Researcher: The target is the LafD protein from the Vibrio harveyi group: MDNKHKHSPQRYRKLSNNIRHAADAQDWAALKRYDLLLRQLLRDDQKVLSHPALAKVIREAKAEHNAACEKLRIATQAIEREMQQARGLQDRAMAYQLTTPRGIVL

The starting minibinder is: SESEKLIKYFEELKPEAEELLDEKEKKERIEFIDLAIEYLKKNPNLKKNKLAVIKILVENPSFIRELLKKEDKKDEEKKDEEKKD

Backbone model:
Amino acid sequence: MDNKHKHSPQRYRKLSNNIRHAADAQDWAALKRYDLLLRQLLRDDQKVLSHPALAKVIREAKAEHNAACEKLRIATQAIEREMQQARGLQDRAMAYQLTTPRGIVL
Amino acid sequence: SESEKLIKYFEELKPEAEELLDEKEKKERIEFIDLAIEYLKKNPNLKKNKLAVIKILVENPSFIRELLKKEDKKDEEKKDEEKKD
Repeated sequence: MDNKHKHSPQRYRKLSNNIRHAADAQDWAALKRYDLLLRQLLRDDQKVLSHPALAKVIREAKAEHNAACEKLRIATQAIEREMQQARGLQDRAMAYQLTTPRGIVL
Repeated sequence: SESEKLIKYFEELKPEAEELLDEKEKKERIEFIDLAIEYLKKNPNLKKNKLAVIKILVENPSFIRELLKKEDKKDEEKKDEEKKD
């Protein structure tokens, strides 16, 4: 049962490919735009998310998005370490700050 | 240069950080912005993809949570409902 809202399974497959290519090219601005598009498609299709024609491609798009976000997270951590290293502040205080956000420090 | 433009932009973010209520969070925020500025000054030849990462990191300290844009709404809904009960 295809709906008429321009949201076919093919749109999710194209978005998955675009997300993967953006992450591979380190085009983080494009990845952010594709994140917004994926969220919009999921909102538009929220009543048919379990439809057999969509469920698999939606799961795959979410998996590609998660993998791309992981690559971005790794890139930000690497840059953060480079910034700390350049100043000579090579201790674990930055890692603790990122893992204890609610003022456990004091 | 692109690095110089980004440095100027980061300098403009520091007044917003001064408005934070938690003194430790404010200090850590300003120190991180200054760290990024210092790094950009020492590395003027950074590629555009690295500049984009640095910009994202400085703009959003909790980057992973902010990428989905649902962190505040989820926590607000859960906490408000629990507190009412």

Modeller: All structures and effects here come from a prediction model, so real binding may differ.

Researcher: Can the L35M/P61M variant out-bind the starting design, our first reference?

Modeller: No, the prediction is a tie, so the reference stays. On binder helix 2, Met35 keeps leucine's packing against target Met83 and Arg87 and adds Gln84. Binder position 61 makes no lasting contact either way. The pose shifts, giving binder Arg65 a salt bridge to target Glu80 but costing helix 3 some contacts, which may cancel the gain.

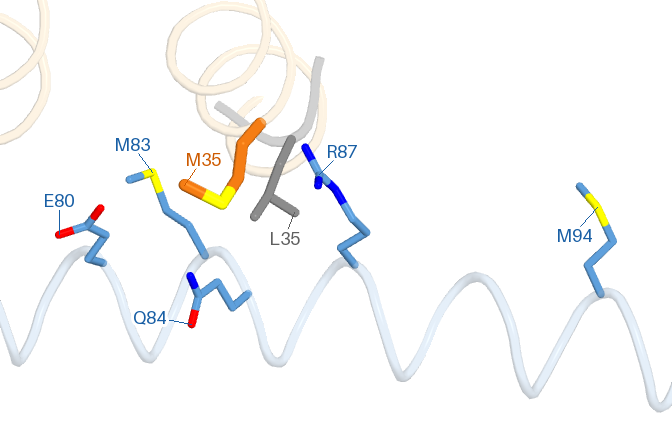
L35M near target Met83, Gln84 and Arg87, with the old side chain gray, the new one orange and target residues blue. Here and below, any dashes link polar atoms that lie close in one sampled model; some don't hold up in repeat predictions, and the text doesn't count them.

Researcher: Is the A36I/Y39E variant expected to bind worse?

Modeller: Yes, far worse, and the model cannot place it reliably. In the reference, binder Ala36 grazes target Met83, while binder Tyr39 hydrogen-bonds to target Glu82 and rests against Glu82, Met83 and Ala86. Replacing that ring with an acid beside another acid is plausibly costly, though the bulkier isoleucine could also contribute.

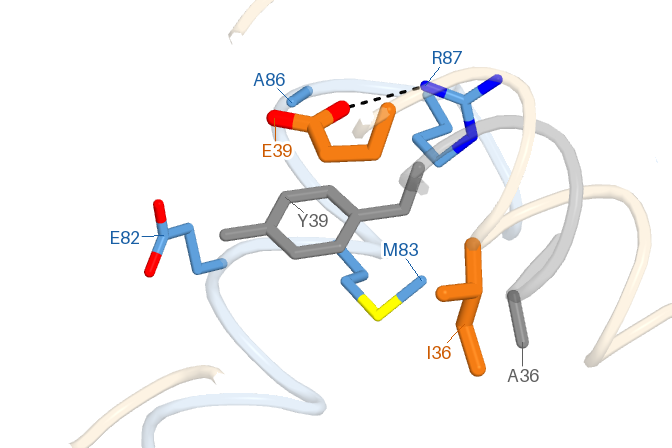
A36I/Y39E with target Glu82, Met83, Ala86 and Arg87.

Researcher: Briefly: L68I and predicted binding?

Modeller: Improves it greatly, making this the new reference. Binder position 68, on helix 4, merely goes from brushing target Arg39 to brushing Arg73, but the pose shifts. Binder Glu66 gains a salt bridge to target Arg39, binder Leu67 meets target Leu72, and binder Lys42 moves its hydrogen bond from target Ala86's backbone to Gln90. The benefit seems indirect, perhaps because the branched isoleucine reseats the helix.

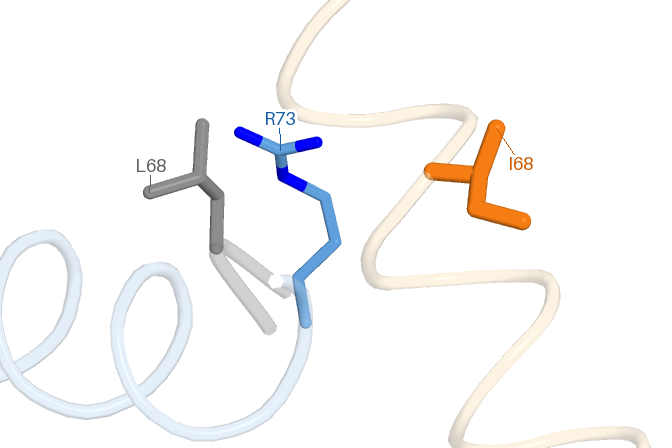
L68I near target Arg73, with the old binder laid onto the new pose.

Researcher: Can K50G/E71K beat that reference?

Modeller: No, it is predicted to fall short. On binder helix 3, Lys50 lies against target Ile79 and forms a salt bridge with Glu82; glycine does neither and tends to destabilize helices. Binder Lys71 removes an acid from beside target Glu70, keeps touching Arg73 and adds Gln77. Losing Lys50 is the likelier cost, but the edits are not separated.

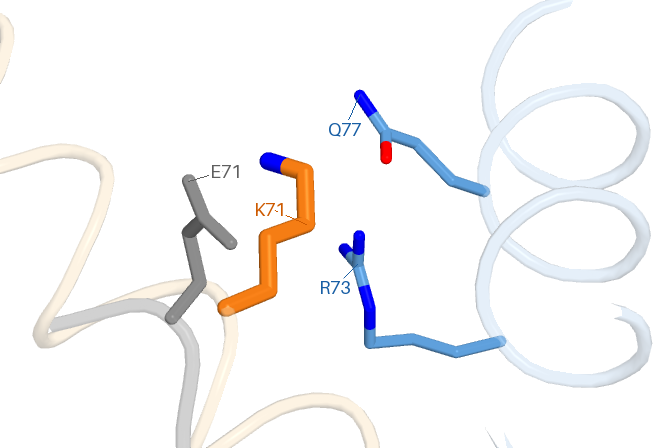
E71K near target Arg73 and Gln77, with the old binder laid onto the new pose.

Researcher: Is L35V/K42E going to bind worse?

Modeller: Yes, much worse in the model. The shorter binder Val35 keeps target Met83 and Arg87 but loses Gln84, and binder Glu42 lacks lysine's hydrogen bond to target Gln90. The salt bridge from binder Glu38 to target Arg87 also goes. Both edits appear to loosen helix 2.

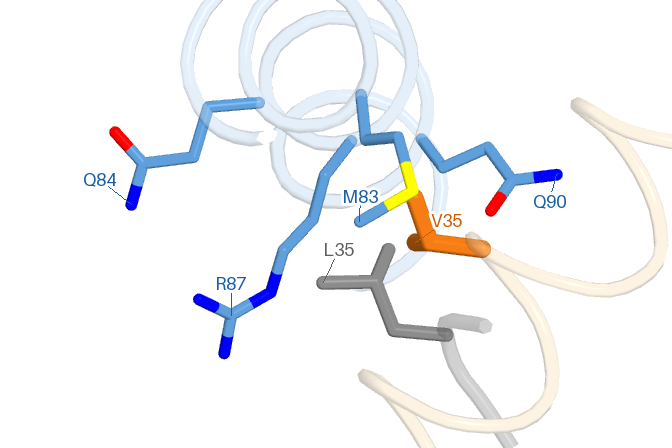
L35V with target Met83, Gln84, Arg87 and Gln90.

Researcher: What does E66K do to predicted binding?

Modeller: Impairs it severely. Binder Glu66 pairs with target Arg39, whereas lysine hardly reaches it, and binder Lys70 now brings its positive charge close to that arginine. Hydrogen bonds from binder Asn60 to target Lys32 and from binder Lys70 to target Asn66 vanish too. In this pose, the acid probably helps hold helix 4 in place.

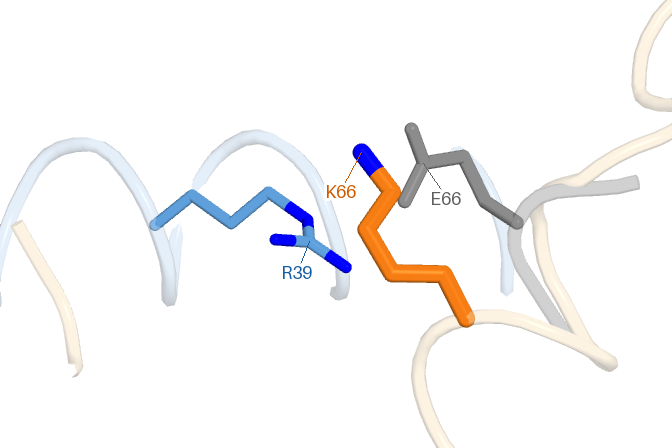
E66K beside target Arg39.

Researcher: Can the E31D/V53T variant out-bind the reference?

Modeller: Yes, the model says it can, and it becomes the reference. On binder helix 3, Thr53 keeps valine's packing against target Ala75, Thr76 and Ile79, and turns the contact with Trp28 into a hydrogen bond. Binder Asp31 just brushes target Arg87, where glutamate made no lasting contact, and binder Lys70 releases target Asn66. A hydroxyl within valine's shape is an appealing explanation, though either edit could be responsible.

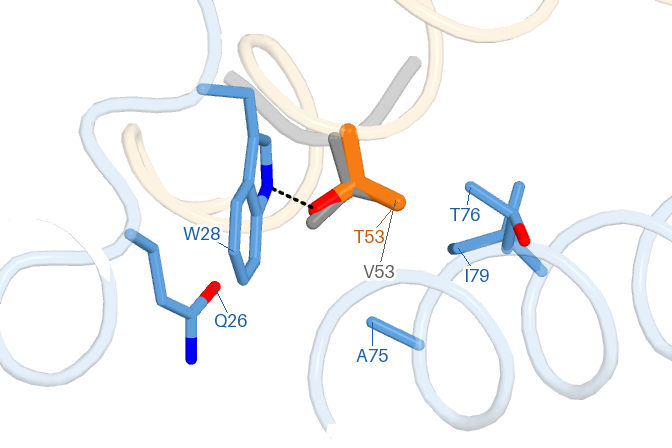
V53T among target Trp28, Ala75, Thr76 and Ile79.

Researcher: Is A36Q/N49E expected to weaken binding?

Modeller: Yes, it is. Binder Glu49 touches target Gln26 as asparagine does. Binder Gln36 presses against target Met83, which alanine only grazes, and the pose shifts. Binder Ile54 gains Met83, but binder Phe32 and Leu35 lose it, and Phe32 also leaves target Glu80. The larger residue at 36 may crowd out better hydrophobic partners.

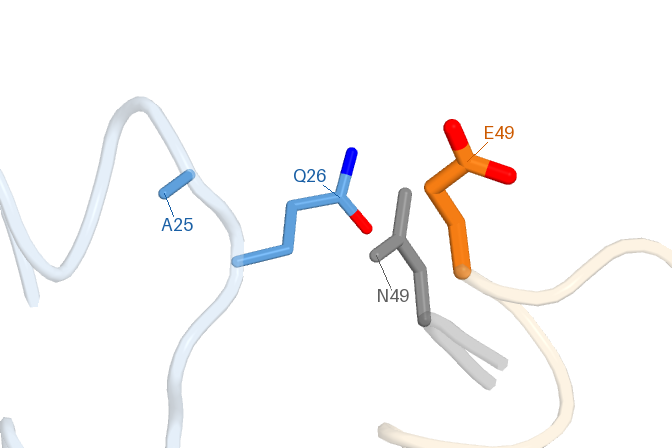
N49E near target Ala25 and Gln26.

Researcher: Briefly: K26R/N49Q and binding?

Modeller: No clear effect is predicted, so the reference stands. Binder position 26 has no stable target contact as lysine or arginine. Binder Gln49 keeps asparagine's amide and its contact with Gln26, in a target loop.

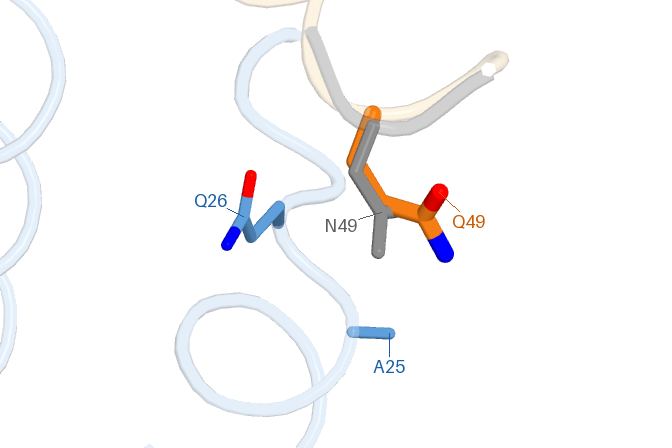
N49Q near target Ala25 and Gln26.

Researcher: Can F32L/E66K outdo the reference?

Modeller: No, it ties in the prediction and is set aside. Binder Leu32 only skims target Glu80, giving up phenylalanine's packing there and on Met83. However, binder Ile54 picks up Met83 and binder Ile64 picks up target Thr76, perhaps compensating. Binder Lys66 makes no lasting contact, but in this reference Glu66 scarcely touches target Arg39. With no salt bridge to lose, E66K may cost less than before.

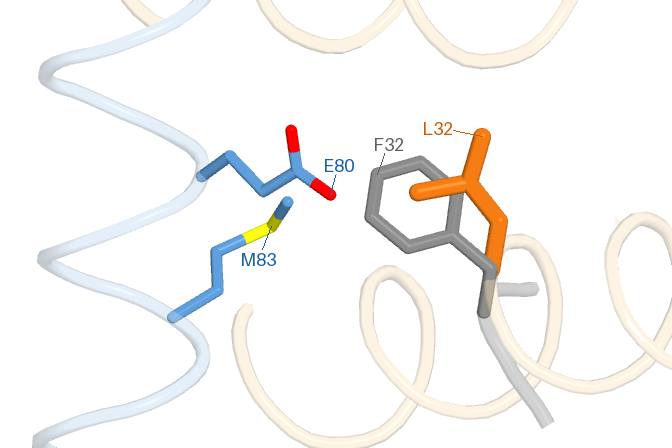
F32L beside target Glu80 and Met83.

Researcher: Is L35I/I64Y going to bind worse?

Modeller: Yes, far worse by prediction. Like valine, binder Ile35 branches near the backbone and loses target Gln84, and binder Glu38 again loses its bridge to target Arg87. On helix 4, the bulky binder Tyr64 leaves isoleucine's hydrophobic partner, target Leu72, for Thr76. Binder Asn60 drops its hydrogen bond to target Lys32, and binder Lys70 nears target Arg39. Either edit could drive the decline.

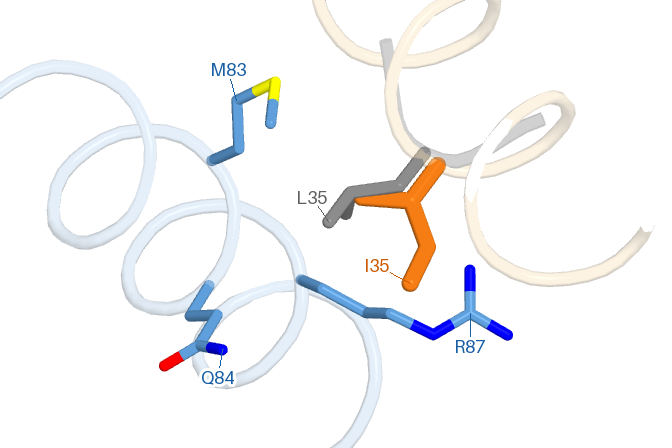
L35I with target Met83, Gln84 and Arg87.

Researcher: And A52I, in brief?

Modeller: It sharply impairs predicted binding. On binder helix 3, alanine and isoleucine both make only glancing contact with target Gln26 and Trp28. Binder Asn49 gains a hydrogen bond to target Gln26, while binder Lys70 approaches the like-charged target Arg39. These contacts hardly explain so large a drop; the extra bulk may disturb how the helix sits.

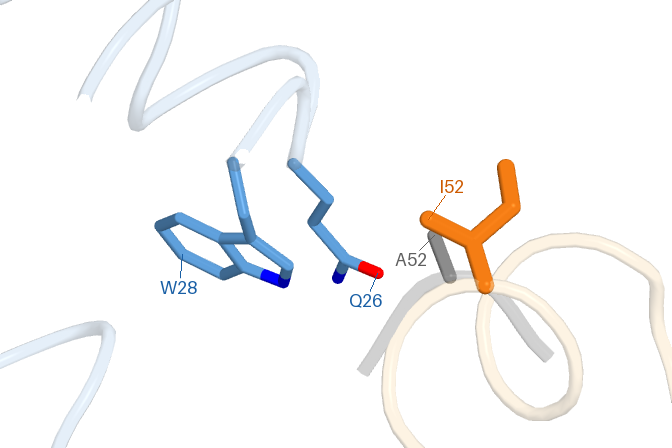
A52I near target Gln26 and Trp28.

Researcher: Can N49Q alone out-bind the reference?

Modeller: No, the model has them level, and the reference is kept. Binder Gln49 rests against target Gln26 just as asparagine does. The position seems to tolerate a longer amide without profiting from it.

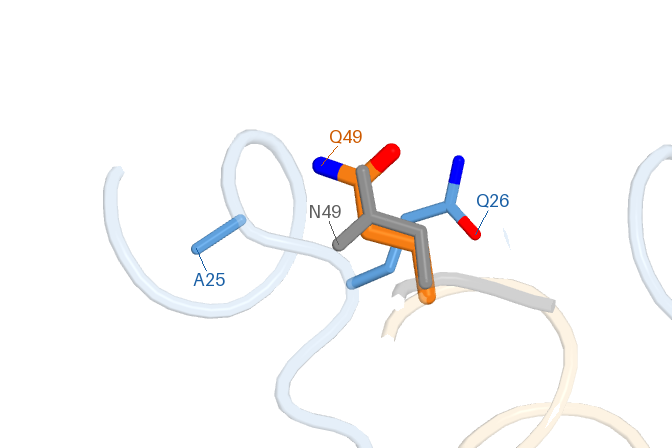
N49Q on its own, beside target Ala25 and Gln26.

Researcher: Is F32E/Y39D expected to bind worse?

Modeller: Yes, by a wide margin. Binder Glu32 loses phenylalanine's contacts with target Glu80 and Met83. Binder Asp39 keeps Met83 and pairs with target Arg87, but abandons tyrosine's Glu82 and Ala86. The pose shifts: binder Asn43 and Leu46 reach Met83, while binder Leu35 leaves it and binder Glu38 loses Arg87. The new salt bridge apparently cannot replace the aromatic packing.

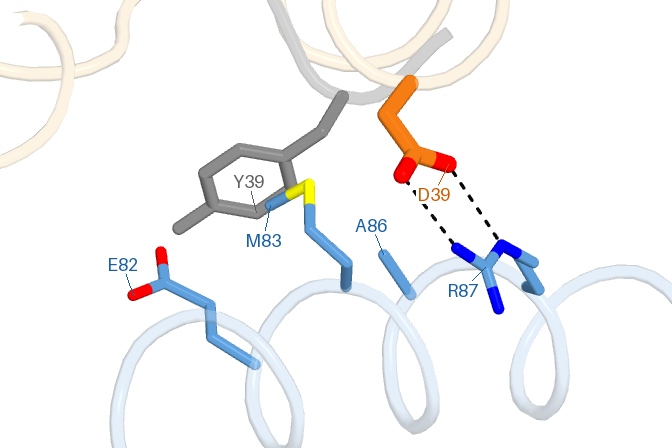
Y39D with target Glu82, Met83, Ala86 and Arg87.

Researcher: Briefly: L57D and binding?

Modeller: Essentially no predicted effect, so the edit is not kept. On binder helix 3, Asp57 retains leucine's contacts with target Thr76 and Glu80, despite putting its negative charge near that glutamate. The contacts don't explain this tolerance, though solvent might screen the charges.

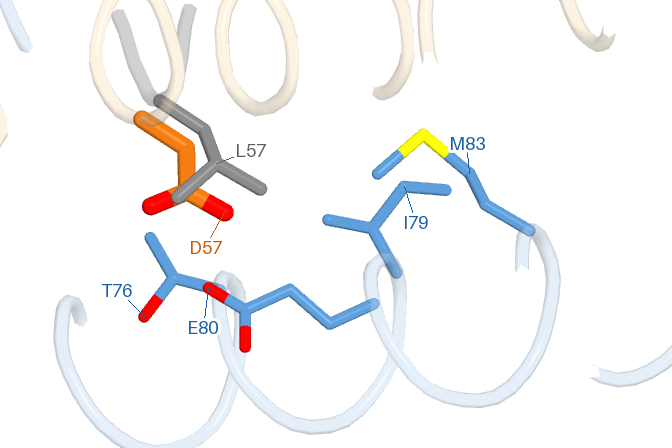
L57D near target Thr76, Ile79, Glu80 and Met83.

Researcher: Can the D31E/N49L variant out-bind the reference?

Modeller: No, it falls short in the model. Binder position 31 brushes target Arg87 with either acid, and binder Leu49 still touches target Gln26, though without an amide to suit that polar partner. Binder Lys70 again nears target Arg39. So little changes that the cause is unclear, and the paired edit cannot show whether Asp31 matters.

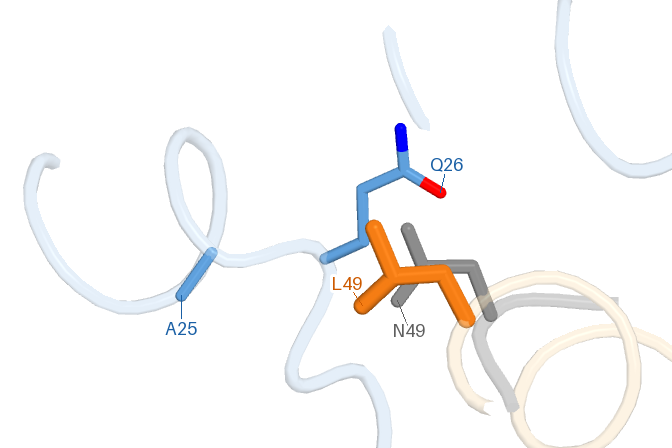
N49L near target Ala25 and Gln26.

Researcher: Is K42E/I56V going to bind worse?

Modeller: Yes, it is predicted to. In the reference, binder Lys42 hydrogen-bonds to target Gln90 and the backbone of Ala86; glutamate only grazes Gln90 and cannot donate to a backbone carbonyl. Binder Val56 still meets target Trp28, with less bulk than isoleucine. Both variants carrying K42E decline, which suggests the lysine matters, although neither isolates it.

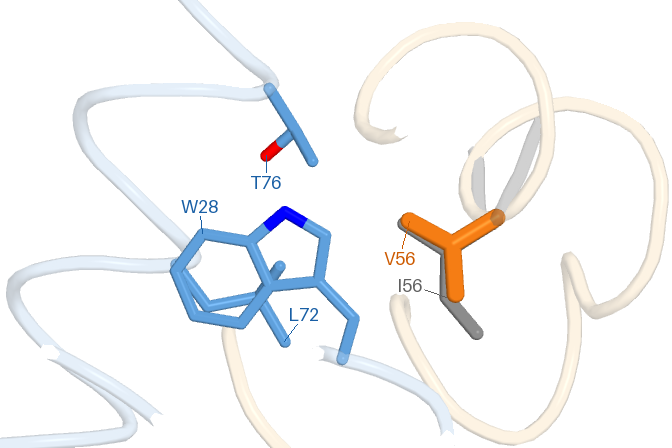
I56V near target Trp28, Leu72 and Thr76.

Researcher: What about T53I and predicted binding?

Modeller: Impairs it greatly. Binder Ile53 touches target Trp28, Ala75, Thr76 and Ile79, but cannot make threonine's hydrogen bond to Trp28. A new hydrogen bond from binder Asn49 to target Gln26 does not rescue it. Since valine also lacks the hydroxyl and appears in earlier references, isoleucine's extra size probably adds to the penalty.

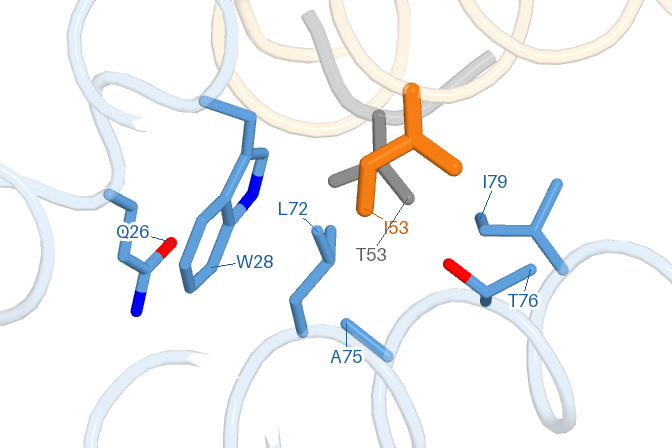
T53I among target Trp28, Ala75, Thr76 and Ile79.

Researcher: Which design is best overall?

Modeller: The one carrying E31D/V53T/L68I, which has a confidently modelled interface and is predicted to bind far better than the start: SESEKLIKYFEELKPEAEELLDEKEKKERIDFIDLAIEYLKKNPNLKKNKLATIKILVENPSFIRELIKKEDKKDEEKKDEEKKD

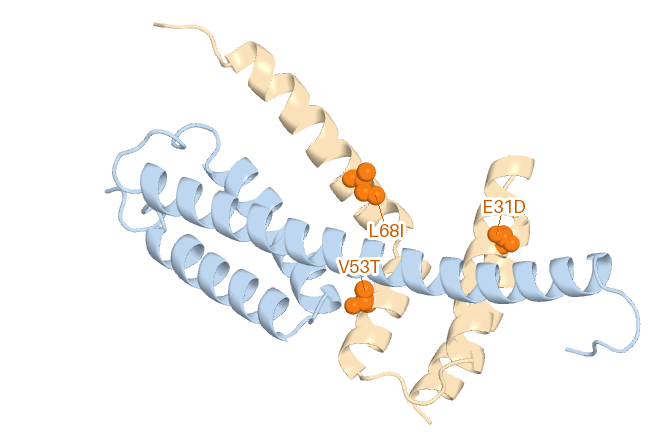
The whole final complex, with the target pale blue, the binder pale orange and side chains that differ from the start as orange spheres.

Researcher: What does this target want from a binder?

Modeller: On binder helix 2, the predictions favor hydrophobic cover for target Met83 from Phe32, Leu35 and Tyr39, with a small residue at 36. Leucine at 32 and methionine at 35 appear tolerable. Around that patch, polar groups need matching partners: binder Tyr39 with target Glu82, binder Glu38 with target Arg87, and binder Lys42 with target Ala86's backbone and Gln90.

On helix 3, they favor a compact hydroxyl-bearing residue, binder Thr53, against target Trp28, supported by binder Ile56. Binder Lys50 suits target Ile79 and Glu82, and position 52 is best left small. Position 49 accepts either amide, and 57 accepts even an acid. Beyond that helix, binder Asn60 hydrogen-bonds to target Lys32, binder Ile64 and Leu67 cover target Leu72 and Cys69, and isoleucine at 68 seems to help through the pose.

The predictions argue against isoleucine at binder 52 or 53, and against lysine at 66 where glutamate bridges to target Arg39. Less certainly, because the evidence comes from paired edits, they disfavor acids at binder 32, 39 and 42, valine or isoleucine at 35, glycine at 50 and tyrosine at 64. Binder Lys70 also approaches target Arg39 in several weaker predictions, so positive charge is probably best kept away from that arginine.